# Swaps in a minibinder against a DinB family protein

The target was a DinB family protein from a Chloroflexota bacterium.

Target sequence: MRSMVDHPSVRDRLAAAPAALASAAHAAPQEPPAPGEWTPTEIVRHLIAVEEEVWHRRLGQLQTEEHPRWRWVEPGQWLGAPGATLDDVLATYADLRASTLAILDDLGPDVWVRTGTHDTFGVLDVAGLMTVAADHDDEHLASLRR

Starting binder sequence: MLKGLTKLQQVLYEVLKKVMKEKGEEKILSMSREEKIKFFKEEVPEYGYFPVKVMVDLAERVREERQ

Co-folded model of the target and the binder:
């Protein structure tokens, strides 16, 4: 009967991610952990790119397309603000996540029941798409904590 | 079976299981982490580094739970 009593909602996970990333990124070594791997700053630049190119874009498609079709997309790093510090890119990410939360808060009930199909994840509605977003945050958090 | 997987991990675990079934589960599980990364980059090139890293992490968890 009750399903969410002891677990945070997807919105709560998304809202908590900027502070968790800031804490993990500041605690992590600032050099790459191995050749070809990203520094904390580069991971945050990647998360900025994913927020814009994947999460915001797909939320927009659910609002405007009947049944969008998605493939696995792996953006690189955000290229804006060359020379930005870790704190600068963390602030940029937090602002984008706040925008994502604002979009979610403004969606009408008709949009919440719309779906797209991802080649790997299958059928996703808004809640499913945002669960993948939160899971993606968690994987990068785990990388920072290694 | 692994427990406590996120939705992202569950989906990539299914991909991992399919590759292991097709290419030899015991062989793949016995590879070093570096060998697994190279192997999966070649086997599922459409996914790129991030999904490969997740699949390799899951494969290492499978091996550990069998030991």
């Amino acid at each position: 009967m009750r399903s969410m009593v002891d677990h945070p909602s997807v919105r709560d996970r998304l809202a908590a991610a900027p502070a968790a990333l800031a804490s993990a990124a500041h605690a992590a070594p600032q050099e790459p952990p191995a050749p070809g791997e990203w520094t904390p700053t580069e991971i945050v630049r990647h998360l900025i790119a994913v927020e814009e190119e994947v999460w915001h874009r797909r939320l927009g498609q659910l609002q405007t397309e009947e049944h969008p079709r998605w493939r696995w997309v792996e953006p690189g790093q955000w290229l804006g603000a060359p020379g930005a510090t870790l704190d600068d890119v963390l602030a940029t990410y937090a602002d984008l996540r706040a925008s994502t939360l604002a979009i979610l808060d403004d969606l009408g009930p008709d949009v919440w029941v719309r779906t797209g199909t991802h080649d790997t994840f299958g059928v996703l509605d808004v809640a499913g798409l945002m669960t993948v977003a939160a899971d993606h945050d968690d994987e990068h958090l785990a990388s920072l904590r290694r | 079976m692994l427990k406590g997987l996120t939705k992202l991990q569950q989906v990539l675990y299914e991909v991992l299981k399919k590759v292991m079934k097709e290419k030899g589960e015991e062989k793949i599980l016995s590879m070093s982490r570096e060998e697994k990364i190279k192997f999966f980059k070649e086997e599922v090139p459409e996914y790129g580094y991030f999904p490969v890293k997740v699949m390799v992490d899951l494969a290492e968890r499978v091996r550990e739970e069998r030991q």

All structures and binding effects described here were computed, not measured.

## T6A and Y47G

Binder loop residues T6 and Y47 rested against target D135 and W72, respectively, and Y47 hydrogen-bonded to target T120. The variant ranked far lower than the starting design, which remained the template. A6 still met D135, but G47 lost its contacts, suggesting that removing the ring was costly.

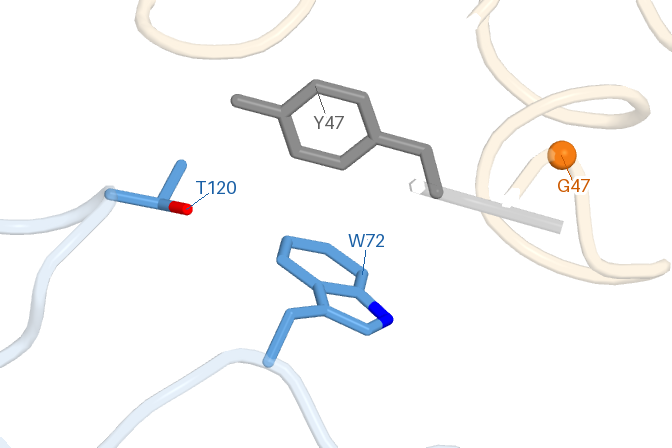
Y47G near target W72 and T120, with the old side chain gray, the new one orange and target residues blue. Only one of the repeated predictions is pictured each time, with dashes for its possible hydrogen bonds; the text goes by what most predictions agree on, which may be fewer bonds.

## F50R and K53E

In binder helix 4, F50 nestled among target W72, H136, E139 and H140, while K53 lay near the like-charged target R146. These swaps were predicted to be very harmful. No reliable binding arrangement emerged, perhaps because charged arginine suited the ring-lined pocket poorly.

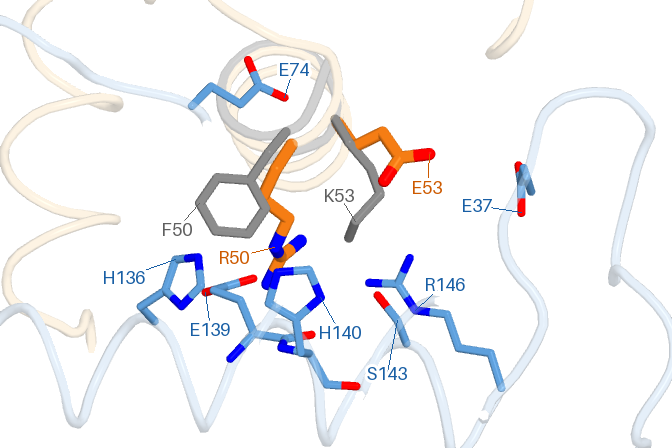
F50R and K53E overlaid on the template's pose, near target H136, E139, H140 and R146.

## R33S and K53R

Binder R33, in helix 3, and K53 both sat near the positive target R146. Swapping them left the rank about level, and the template stayed. S33 made no lasting contact and R53 formed a salt bridge with target E37, without evident benefit.

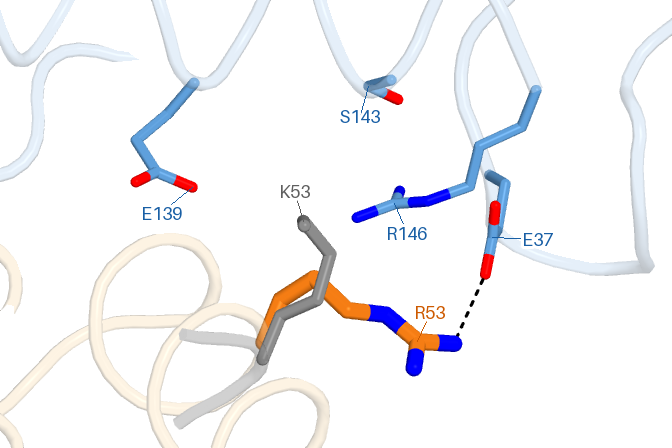
K53R near target E37 and R146.

## Q9F and F50V

Q9, in binder helix 1, hydrogen-bonded to target E139, which also bordered binder F50. This variant was far inferior by the score, and its placement was uncertain. Phenylalanine cannot replace glutamine's hydrogen bond and valine fills less space than a ring, so either swap could have been responsible.

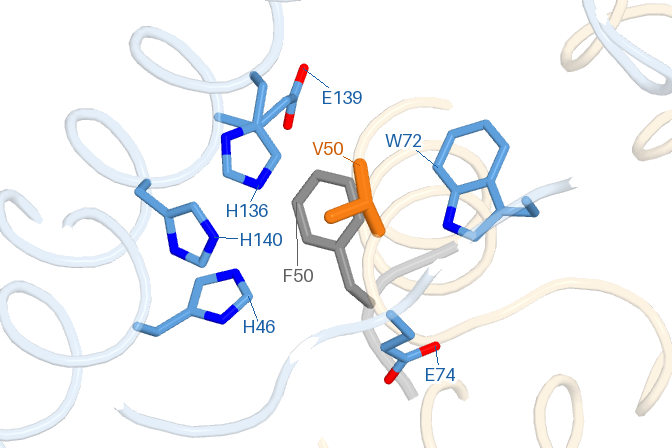
F50V near target W72, H136, E139 and H140.

## K7R and D57T

Binder K7 made a backbone hydrogen bond to target D135. D57, in binder helix 4, paired with target R146 but lay near the like-charged E139. The variant ranked higher and became the template.

R7 kept its backbone bond and added a hydrogen bond to the backbone of target V123. T57 dropped both attraction and repulsion, while binder K53 now paired with target E37. Arginine's reach or the removal of a charge conflict may have helped.

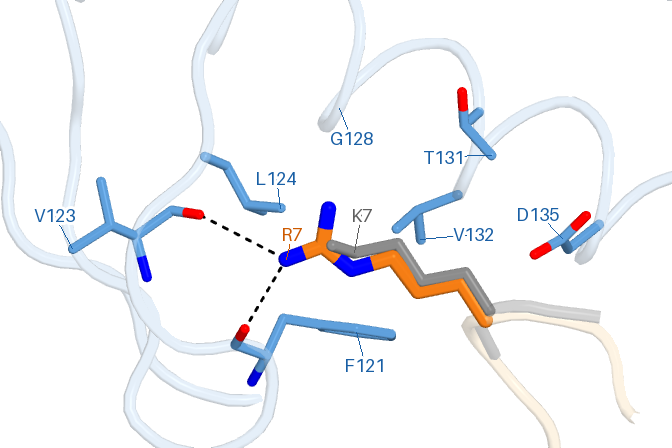
K7R near target V123, T131 and D135.

## Y47W, Y49R, P51G and K53N

Binder Y47 touched target W72 and T120, and P51 leaned on W72. Binder Y49 hydrogen-bonded to target E37, with which K53 formed a salt bridge. Together the swaps were predicted to be helpful, and all were carried forward.

W47 stayed against W72, while N53 disengaged. R49 took over the E37 salt bridge and hydrogen-bonded to the backbone of target G36. Binder G48, R49 and G51 all gained backbone hydrogen bonds to target E74. Glycine has the amide hydrogen that proline lacks, which plausibly helped the start of helix 4 engage this acidic residue, although no swap was isolated.

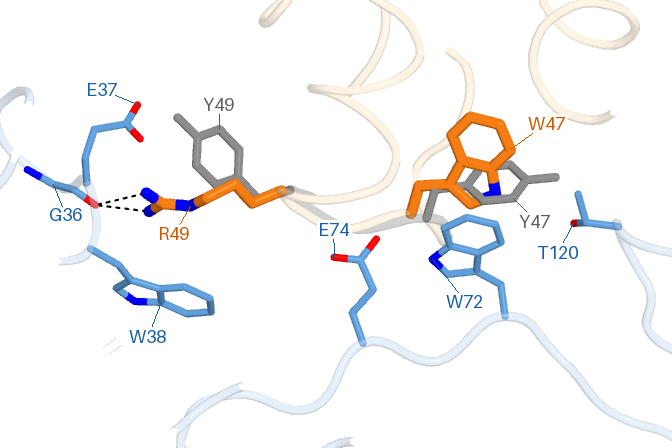
Y49R and Y47W near target G36, E37, W72 and E74.

## V11P and L12A

In binder helix 1, V11 lay against target T120 and F121, and L12 against W72 and F121. The pair was predicted to be harmless but was not kept. P11 preserved its contacts and A12 lost its own, so leucine's bulk seemed dispensable.

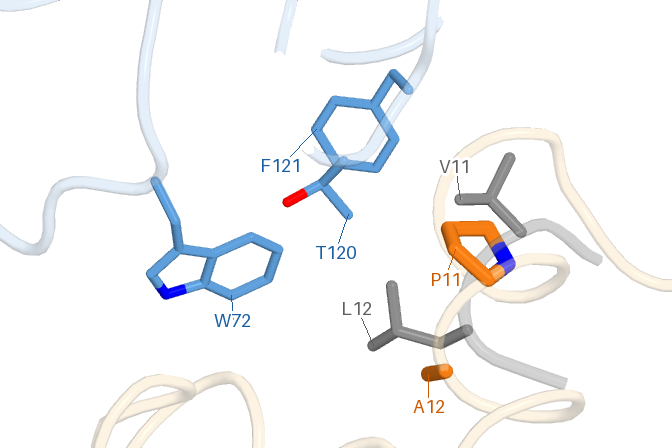
V11P and L12A near target W72, T120 and F121.

## L12F and F50Y

Binder L12 touched target W72 and F121, while F50 sat against target H136, E139 and H140. The result ranked much worse, without a dependable model of the complex. Both swaps added bulk, so crowding was possible at either site.

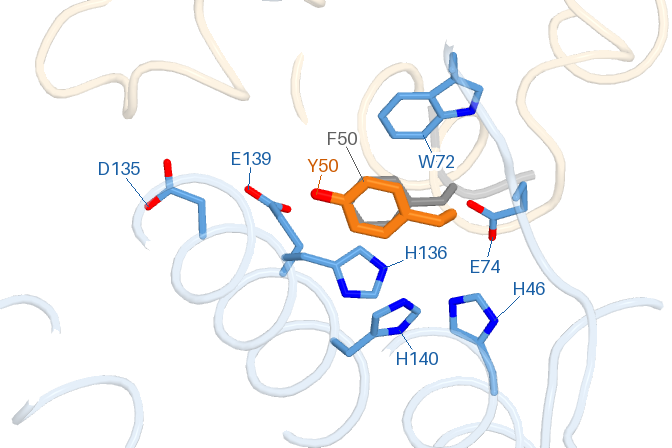
F50Y near target H136, E139 and H140.

## E34A and G51P

E34, in binder helix 3, had no persistent target contact, whereas G51 hydrogen-bonded through its backbone to target E74. The swaps proved far inferior by the score. A34 remained uninvolved. P51 touched target W72 but could not donate the E74 bond, a likely cost, and binder L12 lost its contacts.

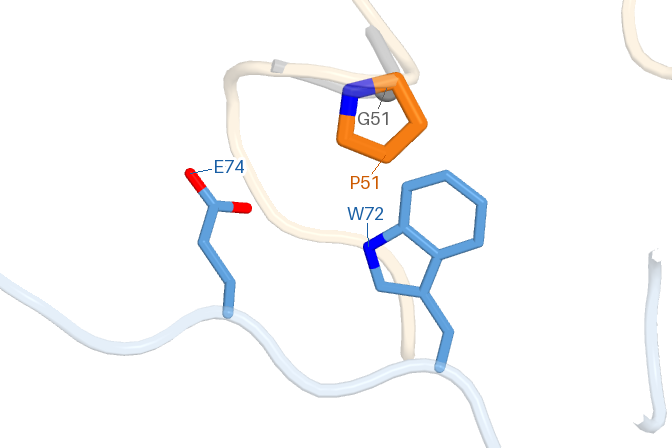
G51P near target W72 and E74.

## R7Q, L8F, L12F and E46A

Binder R7 touched target T131, and both R7 and L8 made backbone bonds to target D135. L8 also lay against target F121 and H136, L12 met W72 and F121, and binder loop residue E46 grazed W72. This combination ranked far lower.

F8 spread across more of the target, while F12 and A46 stayed near W72. However, both backbone bonds to D135 disappeared. Broader hydrophobic contact apparently could not replace that anchoring.

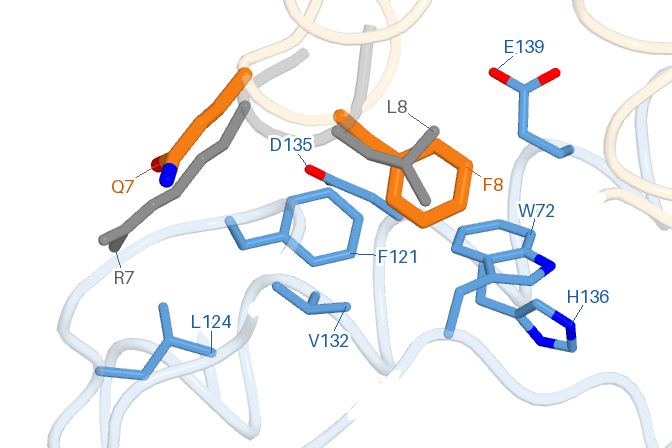
L8F and R7Q near target F121, D135 and H136.

## E46Q and G51Q

Binder E46 brushed target W72, and G51 bonded to target E74. The variant ranked worse than the template. Q46 lost contact, while Q51 kept the backbone bond and reached W72. Binder G48 lost its E74 bond and W47 left W72, hinting that a side chain at position 51 disturbed the neighboring loop.

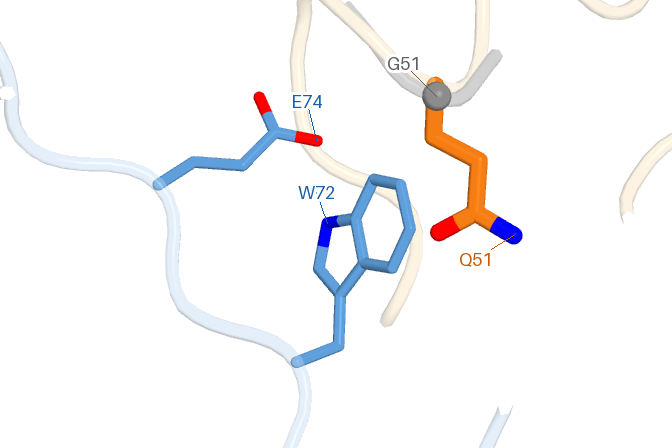
G51Q near target W72 and E74.

## E46D and F50Q

Binder E46 lay at the edge of target W72, and F50 against target H136, E139 and H140. The prediction for these swaps was strongly harmful. D46 changed little. Q50 touched W72 and hydrogen-bonded to E139 but left the histidines, and binder R7 and L8 lost their backbone bonds to target D135. A polar amide seemed a poor substitute for the ring.

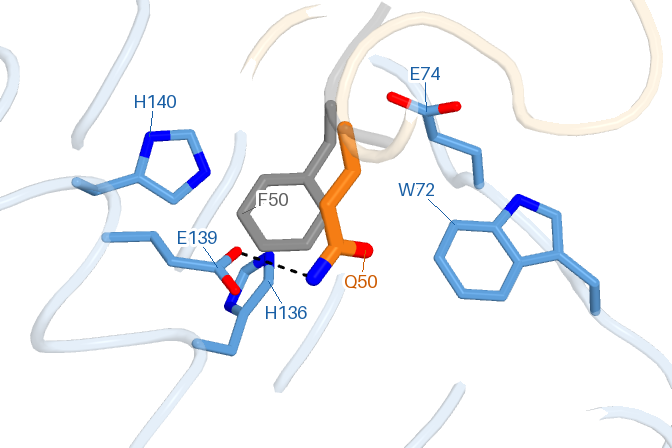
F50Q near target W72, H136, E139 and H140.

## V11A and W47P

Binder V11 contacted target T120 and F121, and W47 rested on target W72. The score was essentially unchanged, so the template was retained. A11 kept its contacts, while P47 only skimmed W72 and target E74. An aromatic ring at 47 thus appeared optional here, possibly because proline restrained the loop as glycine could not.

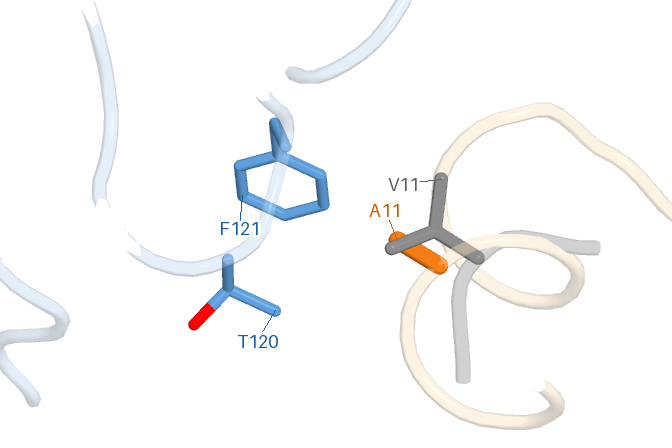
V11A near target T120 and F121.

## R7M and R49K

Binder R7 contacted target T131 and D135, while R49 engaged target G36, E37 and E74. This variant ranked about the same and was not adopted. M7 retained the D135 backbone bond and lay along target T131 and V132. K49 kept the G36 and E74 bonds without the salt bridge, suggesting that neither arginine was essential.

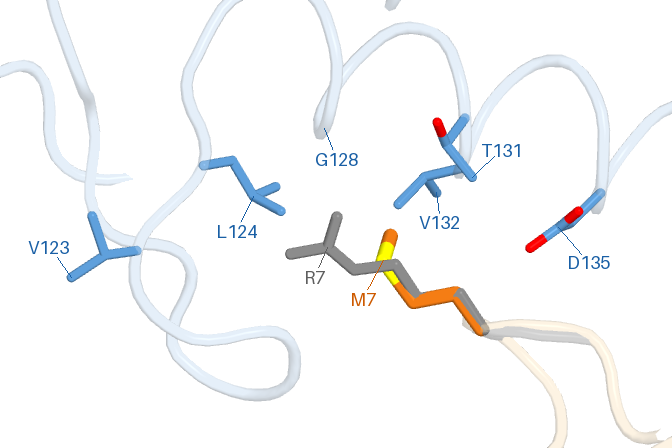
R7M near target T131, V132 and D135.

## T6S, L12F, R49E and F50A

Binder T6 touched target D135, L12 met W72 and F121, R49 paired with E37, and F50 sat by H136 and H140. The variant fell far below the template in rank and had no trustworthy pose. Emptying the pocket and reversing a charge were both plausible causes.

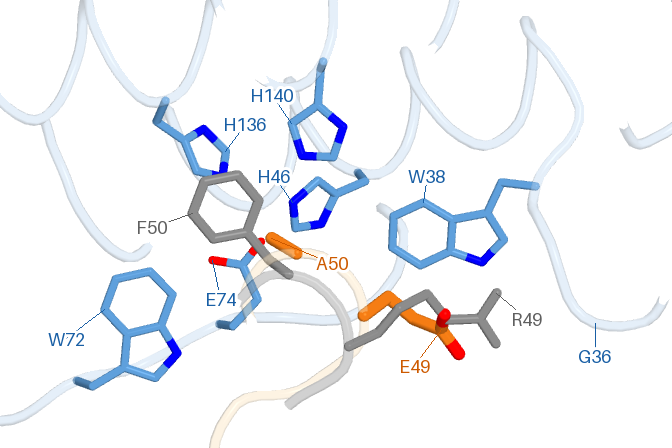
F50A and R49E near target G36, E74, H136 and H140.

## L12Y and R49E

Binder L12 lay against target W72 and F121, and R49 bridged target E37 and E74. These swaps were predicted to be severely harmful, leaving the binder's position unresolved. Glutamate would face acidic neighbors, and tyrosine might have crowded helix 1.

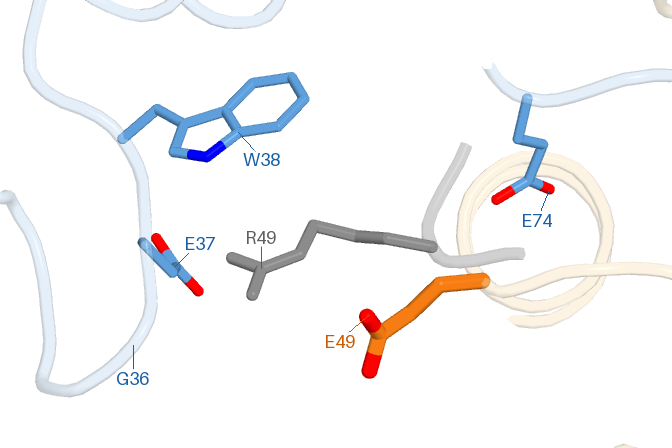
R49E near target E37 and E74.

## Q9Y and R49M

Binder Q9 hydrogen-bonded to target E139, and R49 formed a salt bridge with target E37. The variant ranked far worse, with no convincing docked structure. Methionine offers no charge for E37, and tyrosine may have been too large to reproduce glutamine's bond.

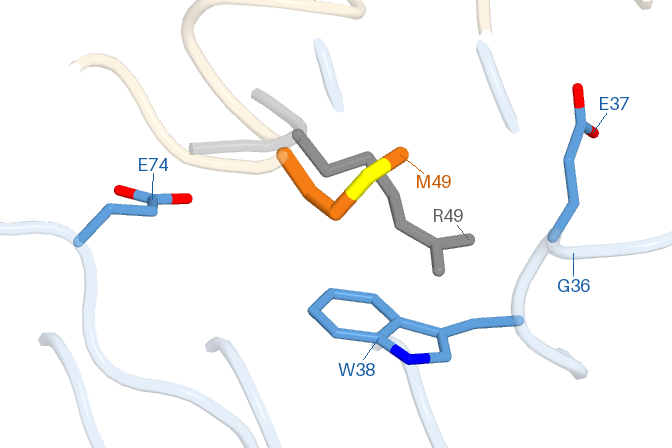
R49M near target E37 and E74.

## F40L and W47F

F40, in binder helix 3, made no regular target contact, while W47 lay on target W72. The variant was superior by the score and became the template. L40 stayed off the interface, F47 touched both W72 and target T120, and binder L8 and F50 gained contact with W72. The smaller ring may have allowed closer packing, though F40L could have contributed indirectly.

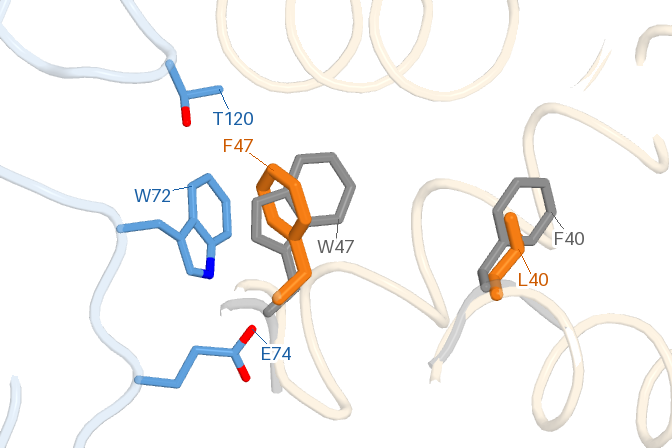
W47F and F40L, with target W72, E74 and T120.

## What the predictions favor

That last variant was the best overall and ranked far higher than the start, with a confidently modelled interface. It carried K7R, F40L, Y47F, Y49R, P51G, K53N and D57T.

Final binder sequence: MLKGLTRLQQVLYEVLKKVMKEKGEEKILSMSREEKIKFLKEEVPEFGRFGVNVMVTLAERVREERQ

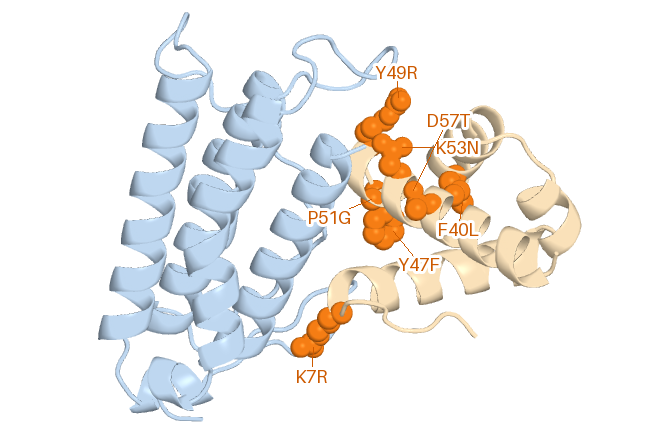
The final complex, with the target pale blue, the binder pale orange and side chains differing from the start as orange spheres.

Swaps were always combined, so preferences at single positions remain inferences. The predictions favor backbone hydrogen bonds from binder positions 7 and 8 to target D135, and from 48 through 51 to target E74, with glycine at 51. They also favor a long side chain at 7, leucine at 8, glutamine at 9 facing target E139, and arginine or lysine at 49 near target E37.

Phenylalanine suited binder position 50, among target W72, H136, E139 and H140, and every variant replacing it ranked far lower. Position 47 did best with phenylalanine against target W72 and T120, while 11 and 12 tolerated alanine. The predictions argue against aromatic residues at binder positions 8, 9 and 12, glycine at 47, glutamate or methionine at 49, and proline or glutamine at 51.